# Designing a minibinder for a Bowdeniella PqqD family protein

A tryptophan stands out on one β-strand of this site, with acidic side chains on one side and a proline-rich loop nearby. The target is a PqqD family protein of the HPr-rel-A system from Bowdeniella, possibly a single domain of it. Every structure and every effect on binding described here is computed, and nothing has been measured.

Target sequence: MDRKYSALPWASEFDGSTLWVAPLPQGPVLQLDGVAPSILQVLSESPEPLNVNELIDSLEGAGLPVPEEAHDQVRAFLESAVTYEIVAVTAAG

Starting binder, 85 residues: MTLEERIQEKQKEVFREYLAKMKALGTPGVIILNLNFFAKDPDEKYREKFEEPTEEMKKLMKEYDEAQAKAREEVEAEWAKENGN

Computed backbone of the complex, before any changes:
Amino acid sequence: MDRKYSALPWASEFDGSTLWVAPLPQGPVLQLDGVAPSILQVLSESPEPLNVNELIDSLEGAGLPVPEEAHDQVRAFLESAVTYEIVAVTAAG
Amino acid sequence: MTLEERIQEKQKEVFREYLAKMKALGTPGVIILNLNFFAKDPDEKYREKFEEPTEEMKKLMKEYDEAQAKAREEVEAEWAKENGN
């Protein structure tokens, strides 16, 4: 099944390198480093849920190429973000 | 603006207030998600880490949760007054 991801409501503050984020209405504060903040930015700006390939295309279009050997790590990050309730996932039918 | 949107706007304000307090106390994040495509080890390209909070930080986290619940209640009460309740 093709999994599509979208942003859930969150509160955040960016300090130039780290995104501090918490799901709304409650949940622990997450510290997002590396390219993880850019992934959330793409999802929050997207009018539609995105599968992993669409997300990677958006990152590359924004100047953040994703090497083939890192695709599994992007998927792993997205699933953690789902677990911590800052990203929603649907199974596209 | 919907009721839920007003609640979320208030909750974002509460988050910023409490994040500042947490940063003054120590490191606020208890869950660290690091995505670094250039790490040599595949296990380090994506790393998820849990940091056990201090007792002082746990107290502040509880205060934050209480403040978020209060923020929802206050906005709901304001909304009800504005709509004739």

The binder's first helix lies across that tryptophan, the target's Trp20. Its first strand pairs with the target backbone from Gln31 to Val35, and the following loop and strand cover the helix carrying the target's Gln73, Phe77 and Ser80. Each round mutates the best design so far, called the parent.

## The binder's strands and the loop before them

Round 1 makes G29W in a binder loop, where the glycine only grazes the target's Trp20, Val29 and Gln31. The mutant is a poorer predicted binder. The indole reaches the target's Pro28, but that contact probably does not repay the loss of glycine's backbone freedom.

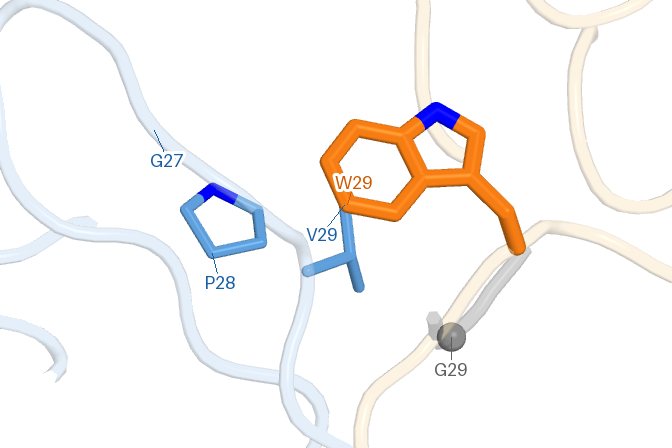
G29W near target Gly27, Pro28 and Val29, with the old binder laid onto the new pose, the old residue gray, the new one orange and the target's residues blue. Throughout, dashed lines are the polar contacts of just the one model drawn; the text follows the consensus of the predictions, so the two can differ.

Round 2 tries N34K on the binder's first strand, where the asparagine rests against the target's Asp33. By the model, this design is more likely to bind, and it becomes the parent. Lysine rests against the same aspartate. No salt bridge appears, so the benefit may come from looser attraction to an acidic surface.

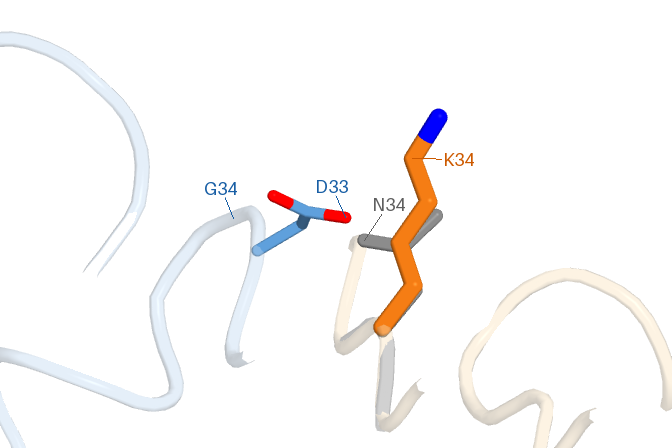
N34K beside target Asp33 and Gly34.

Round 3 combines K34N+Y46F. The binder's Lys34 touches the target's Asp33, while its Tyr46 lies on the target's Gln73, Ala76 and Phe77 and hydrogen-bonds to Ser80. The pair is predicted to be harmless, with no gain, so the parent stays. Phenylalanine keeps the ring contacts without the hydrogen bond. Giving up the lysine costs nothing evident here, which tempers the previous result.

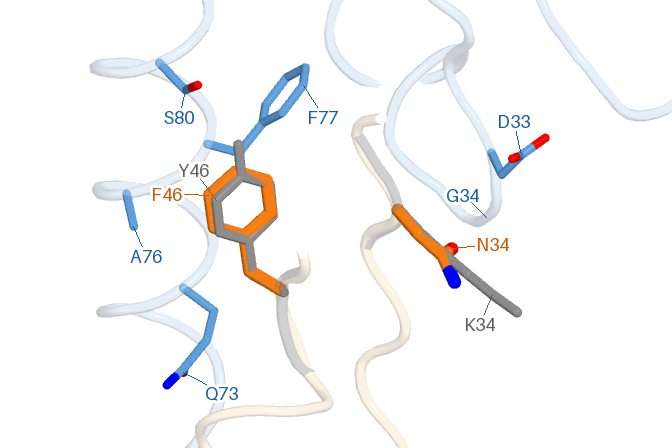
Y46F and K34N with target Asp33, Gln73, Ala76, Phe77 and Ser80.

In round 4, E48I replaces a glutamate on the binder's second strand that hydrogen-bonds to the target's Ser80 and Tyr84. The change is computed to be strongly unfavorable. Isoleucine only brushes Ser80 and leaves Tyr84 altogether. A branched hydrocarbon may be poorly suited to this spot beside the target's hydroxyl groups.

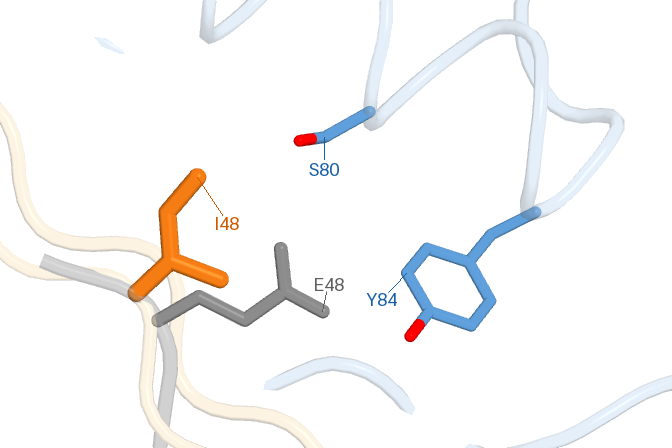
E48I next to target Ser80 and Tyr84.

## The acidic patch and the paired strand

Round 5 brings K23E+K34E. The binder's Lys23, on its first helix, forms a salt bridge with the target's Glu13 and leans on Trp20, and its Lys34 sits against the target's Asp33. The result is inferior by the score. Glu23 finds no lasting partner, while Glu34 stays beside the aspartate. Repulsion is plausible at both places, though their shares cannot be separated.

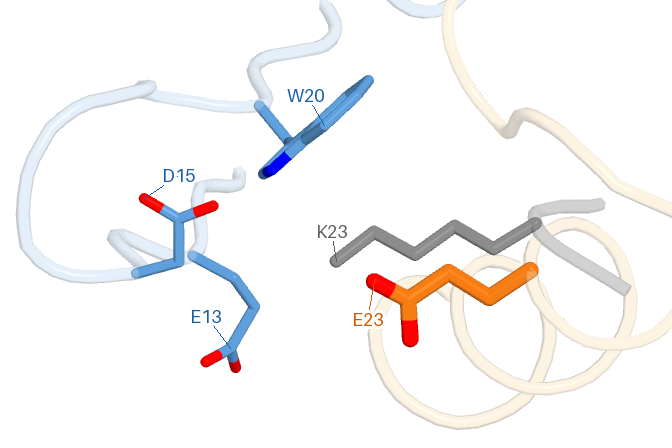
K23E with target Glu13, Asp15 and Trp20.

Round 6 tests I31V+E48K. The binder's Ile31 contacts the target's Pro28, Leu30 and Tyr84 and pairs its backbone with Val29 and Gln31, while its Glu48 hydrogen-bonds to the target's Ser80 and Tyr84. This is a better predicted binder, and both mutations are carried forward. Valine keeps all of isoleucine's contacts, and Lys48 scarcely reaches Ser80. The glutamate's hydrogen bonds therefore look dispensable, and their loss alone cannot explain round 4. A more positive charge may suit this acidic target.

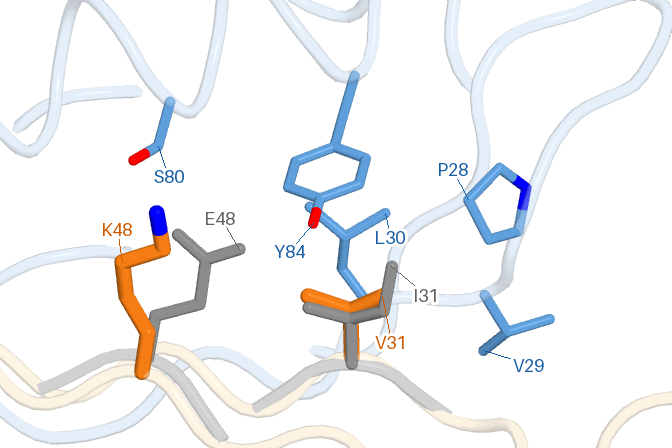
I31V and E48K with target Pro28, Val29, Leu30, Ser80 and Tyr84.

Round 7 makes V31I+I32T on the paired strand. The binder's Val31 sits against the target's Pro28, Leu30 and Tyr84, and its Ile32 against the target's Gln31. Together the mutations are predicted to be harmful. Ile31 makes the same contacts as valine, while Thr32 trades packing for a hydrogen bond to Gln31, perhaps a poor exchange where water can compete.

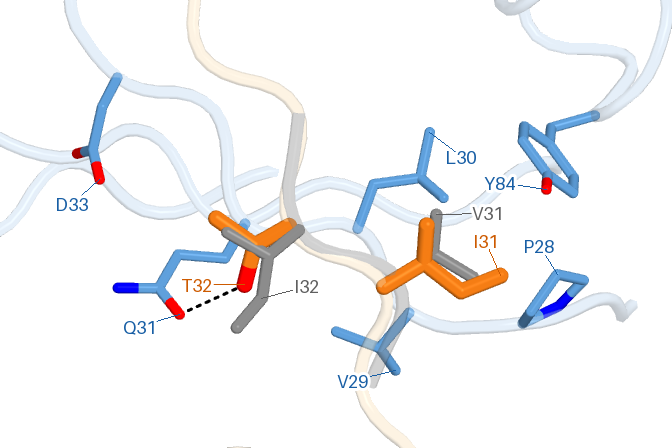
V31I and I32T with target Pro28, Leu30, Gln31, Asp33 and Tyr84.

## The nonpolar patches and the face around Trp20

Round 8 introduces F37M in the loop after the binder's first strand. The phenylalanine nestles among the target's Val35, Val66, Pro67, Ala70 and Val74. The model finds the mutant much less likely to bind. Methionine loses Pro67 and Val74, and the binder's Leu35 loses its backbone hydrogen bond to the target's Asp33. A slender, flexible side chain probably fills this hollow too loosely to steady the neighboring strand.

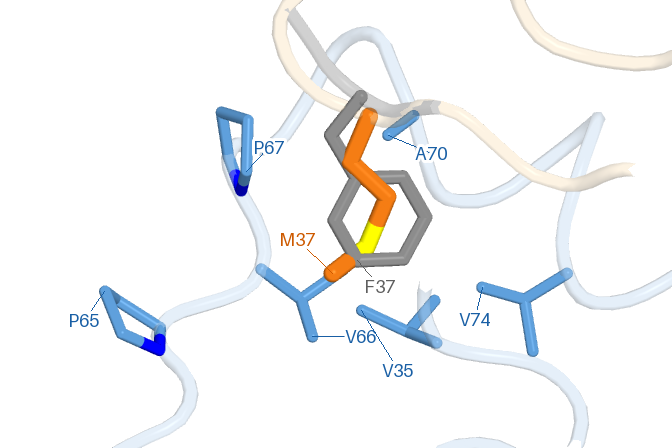
F37M among target Val35, Val66, Pro67, Ala70 and Val74.

Round 9 takes V31I alone, at the valine facing the target's Pro28, Leu30 and Tyr84. The change is computed to be neutral, and valine stays. Isoleucine preserves both packing and backbone pairing, so either seems to fit. This points to E48K as the source of the gain in round 6, and to I32T as the source of the loss in round 7.

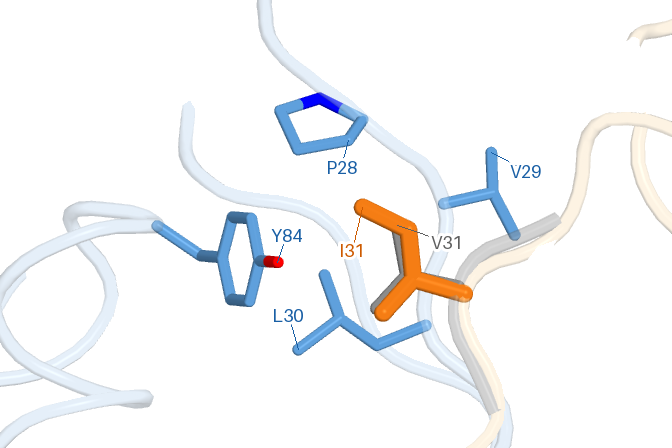
V31I with target Pro28, Val29, Leu30 and Tyr84.

Round 10 pairs K23F+Q68V. In this parent the binder's Lys23 forms salt bridges with the target's Glu13 and Asp15 and lies on Trp20. Gln68, on the binder's second helix, hardly reaches the target's Leu24 and Pro25. The design is a poorer predicted binder. Phe23 keeps Trp20 and Val68 settles on Pro25, but the salt bridges are gone. Their loss is a likely cause, although neither mutation is tested alone.

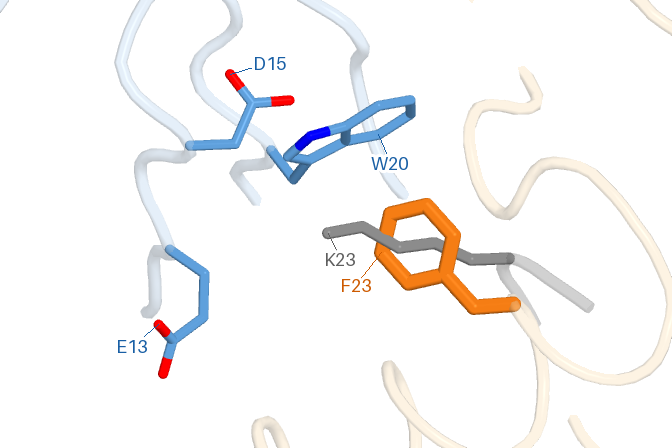
K23F with target Glu13, Asp15 and Trp20.

Round 11 isolates Y46F, at the tyrosine that covers the target's Gln73, Ala76 and Phe77 and hydrogen-bonds to Ser80. The score puts it level with the parent, which is kept. The ring still covers Gln73, Ala76 and Phe77, suggesting that the hydroxyl adds little.

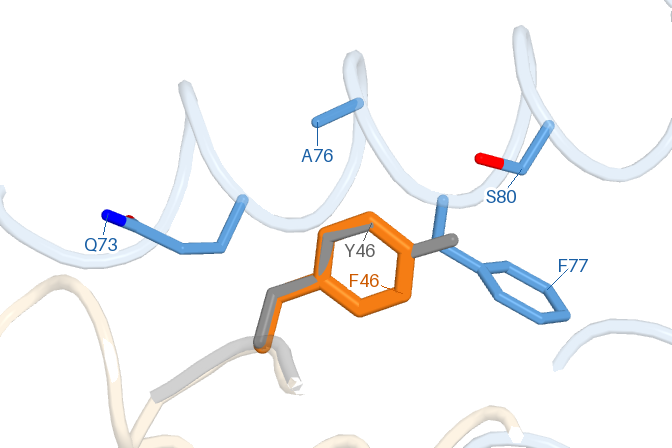
Y46F against target Gln73, Ala76, Phe77 and Ser80.

Round 12 makes V31T+P42Y. The binder's Val31 contacts the target's Pro28, Leu30 and Tyr84, while its loop residue Pro42 just skims the target's Gln73. The combination is computed to be unfavorable. Thr31 loses Pro28 and the backbone hydrogen bond to the target's Val29, and Tyr42 makes no stable contact. A hydroxyl in a nonpolar patch could be responsible, as could a loop loosened by losing its proline.

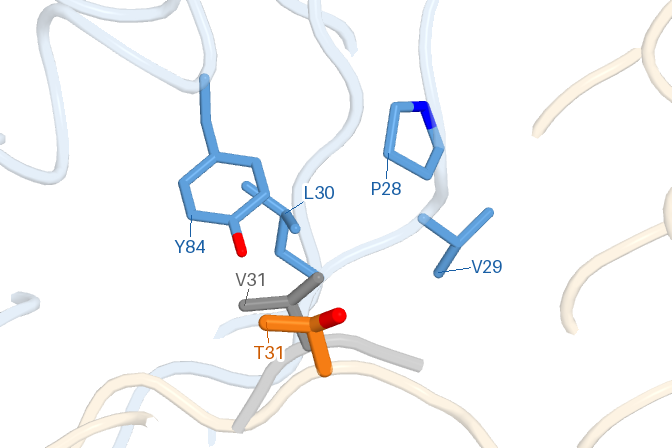
V31T with target Pro28, Val29, Leu30 and Tyr84.

## The rim of the site

Round 13 puts P42E at the same proline, on the fringe of the target's Gln73. It is predicted to be harmless but no help, and is not kept. Glutamate gains a hydrogen bond to Gln73, probably too exposed to be worth much. The loop apparently manages without proline.

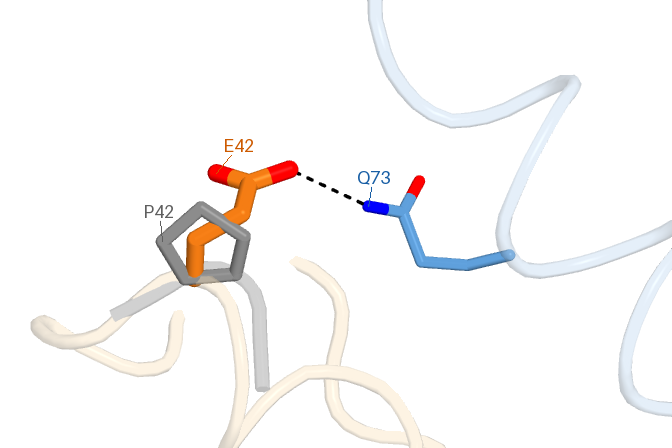
P42E beside target Gln73.

In round 14, Q11W replaces a glutamine on the binder's first helix that touches the target's Leu24. By the model, binding is about as likely as before, and the parent stands. Tryptophan reaches both Leu24 and Pro25, but the binder's Gln8 slips off Leu24 and its Phe15 off Trp20. The gains and losses may cancel.

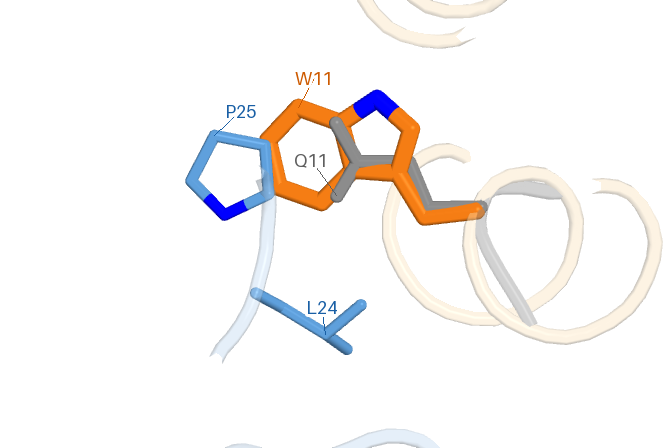
Q11W against target Leu24 and Pro25.

Round 15 tries I32T+D65Y. The binder's Ile32 lies against the target's Gln31, and Asp65, on its second helix, is only just in reach of the target's Gln26. The pair is computed to be neutral and is set aside. Thr32 again hydrogen-bonds to Gln31, while Tyr65 lies along the target's Gln26 and Gly27 and hydrogen-bonds to the glycine's backbone. Either the tyrosine offsets the threonine, or the threonine costs less than round 7 implies.

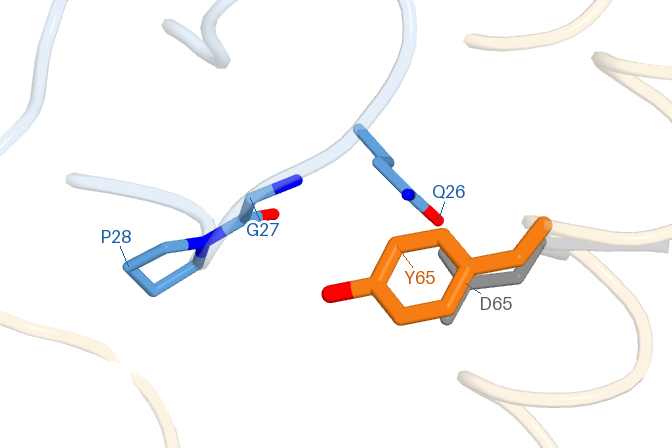
D65Y with target Gln26, Gly27 and Pro28.

## The surface around Phe77

Round 16 makes Y46V, at the binder tyrosine spanning the target's Gln73, Ala76, Phe77 and Ser80. The mutant is far inferior by the score. Valine holds only Gln73. Since phenylalanine is tolerated here, the likely problem is the missing ring, which leaves Ala76 and Phe77 less covered.

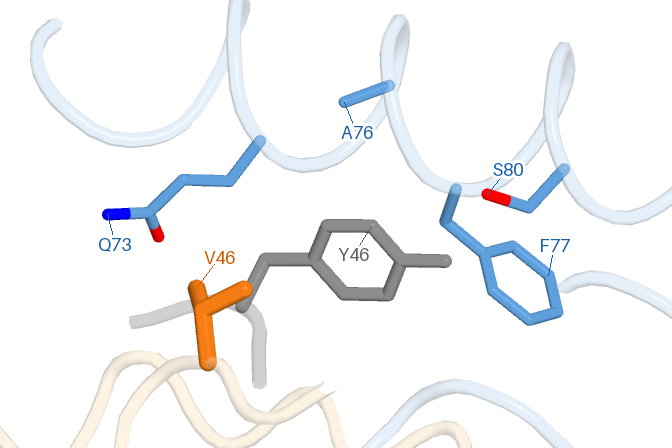
Y46V with target Gln73, Ala76, Phe77 and Ser80.

Round 17 joins P42E+Y46F, changing the proline near the target's Gln73 and the tyrosine that lies on its helix and bonds to Ser80. The predicted binding is much the same, so the parent remains. Glu42 hydrogen-bonds to Gln73 and Phe46 keeps the ring contacts, just as each does alone.

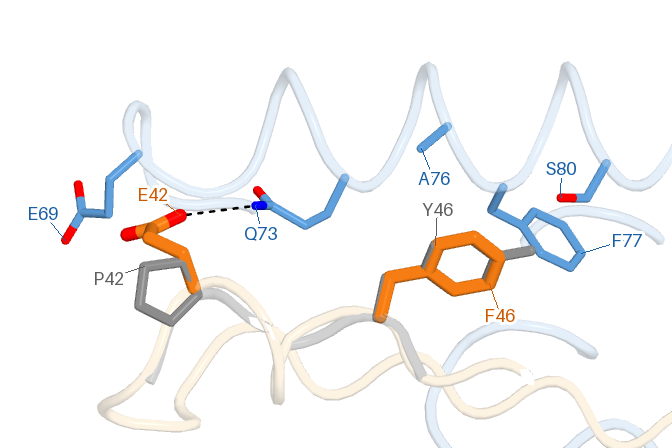
Y46F and P42E with target Glu69, Gln73, Ala76, Phe77 and Ser80.

Round 18 tests V31Q+L33Y. The binder's Val31 meets the target's Pro28, Leu30 and Tyr84. Its Leu33 meets the target's Leu32 and Phe77 and pairs its backbone with Gln31 and Asp33. This design is a much poorer predicted binder. The new glutamine hydrogen-bonds to Tyr84 but loses Pro28, Leu30 and the backbone bond to Val29. The tyrosine keeps Phe77 and reaches Ser80, but leaves the target's Leu32. Both probably fit the nonpolar seam badly, though the blame cannot be divided.

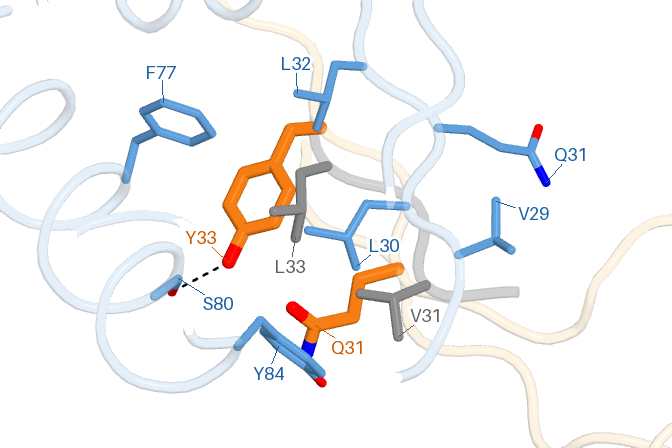
L33Y and V31Q with target Leu30, Gln31, Leu32, Phe77, Ser80 and Tyr84.

Round 19 combines Q11E+F37L. The binder's Gln11 touches the target's Leu24, and its Phe37 fills the hollow lined by the target's Val35, Val66, Pro67, Ala70 and Val74. The pair is predicted to be harmless, without displacing the parent. Glu11 touches Leu24 and Pro25. Leucine gives up Pro67 but, unlike methionine, keeps Val74, so filling the hollow may matter more than aromaticity.

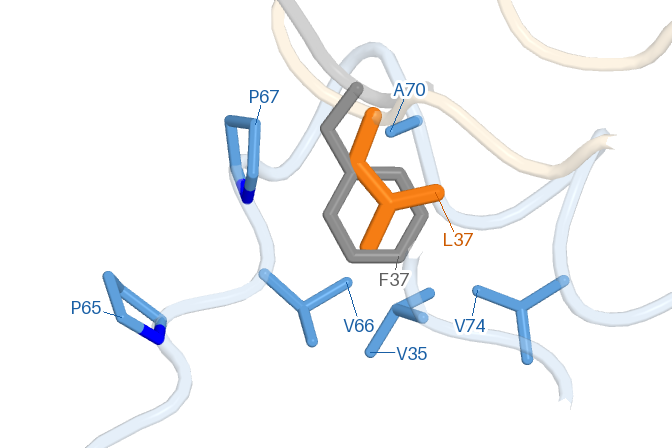
F37L among target Val35, Val66, Pro67, Ala70 and Val74.

## The whole interface

The best design is the one from round 6, carrying I31V+N34K+E48K. It is a far better predicted binder than the start, and its interface is modelled with confidence.

Final sequence: MTLEERIQEKQKEVFREYLAKMKALGTPGVVILKLNFFAKDPDEKYRKKFEEPTEEMKKLMKEYDEAQAKAREEVEAEWAKENGN

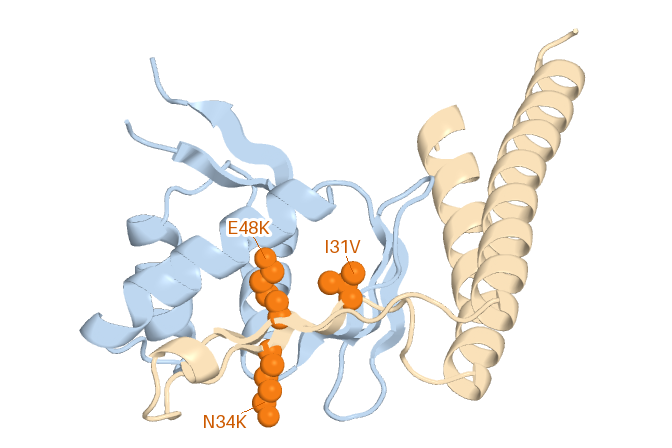
The final complex, with the target pale blue, the binder pale orange and the side chains that differ from the start as orange spheres.

The predictions favor a binder strand paired with the target's backbone and flanked by nonpolar packing. Binder position 31 suits valine or isoleucine, and designs with polar residues there fare worse. Leu33 and Leu35 cover the target's Phe77. Position 37 wants phenylalanine, or perhaps leucine, reaching the target's Val74, and position 46 wants an aromatic ring, with or without a hydroxyl. Methionine at 37 and valine at 46 are predicted to be very costly. The binder's Phe15 and Leu19 cover the target's Trp20, though neither is varied.

Around this core, the predictions favor positive charge: lysine at binder position 23 facing the target's Glu13 and Asp15, at 48, and less certainly at 34. They argue against acids facing the target's acids, isoleucine at 48 and tryptophan in place of the binder's Gly29. Isoleucine is the safer choice at 32, and extra contacts at rim positions 11, 42 and 65 bring no clear predicted gain.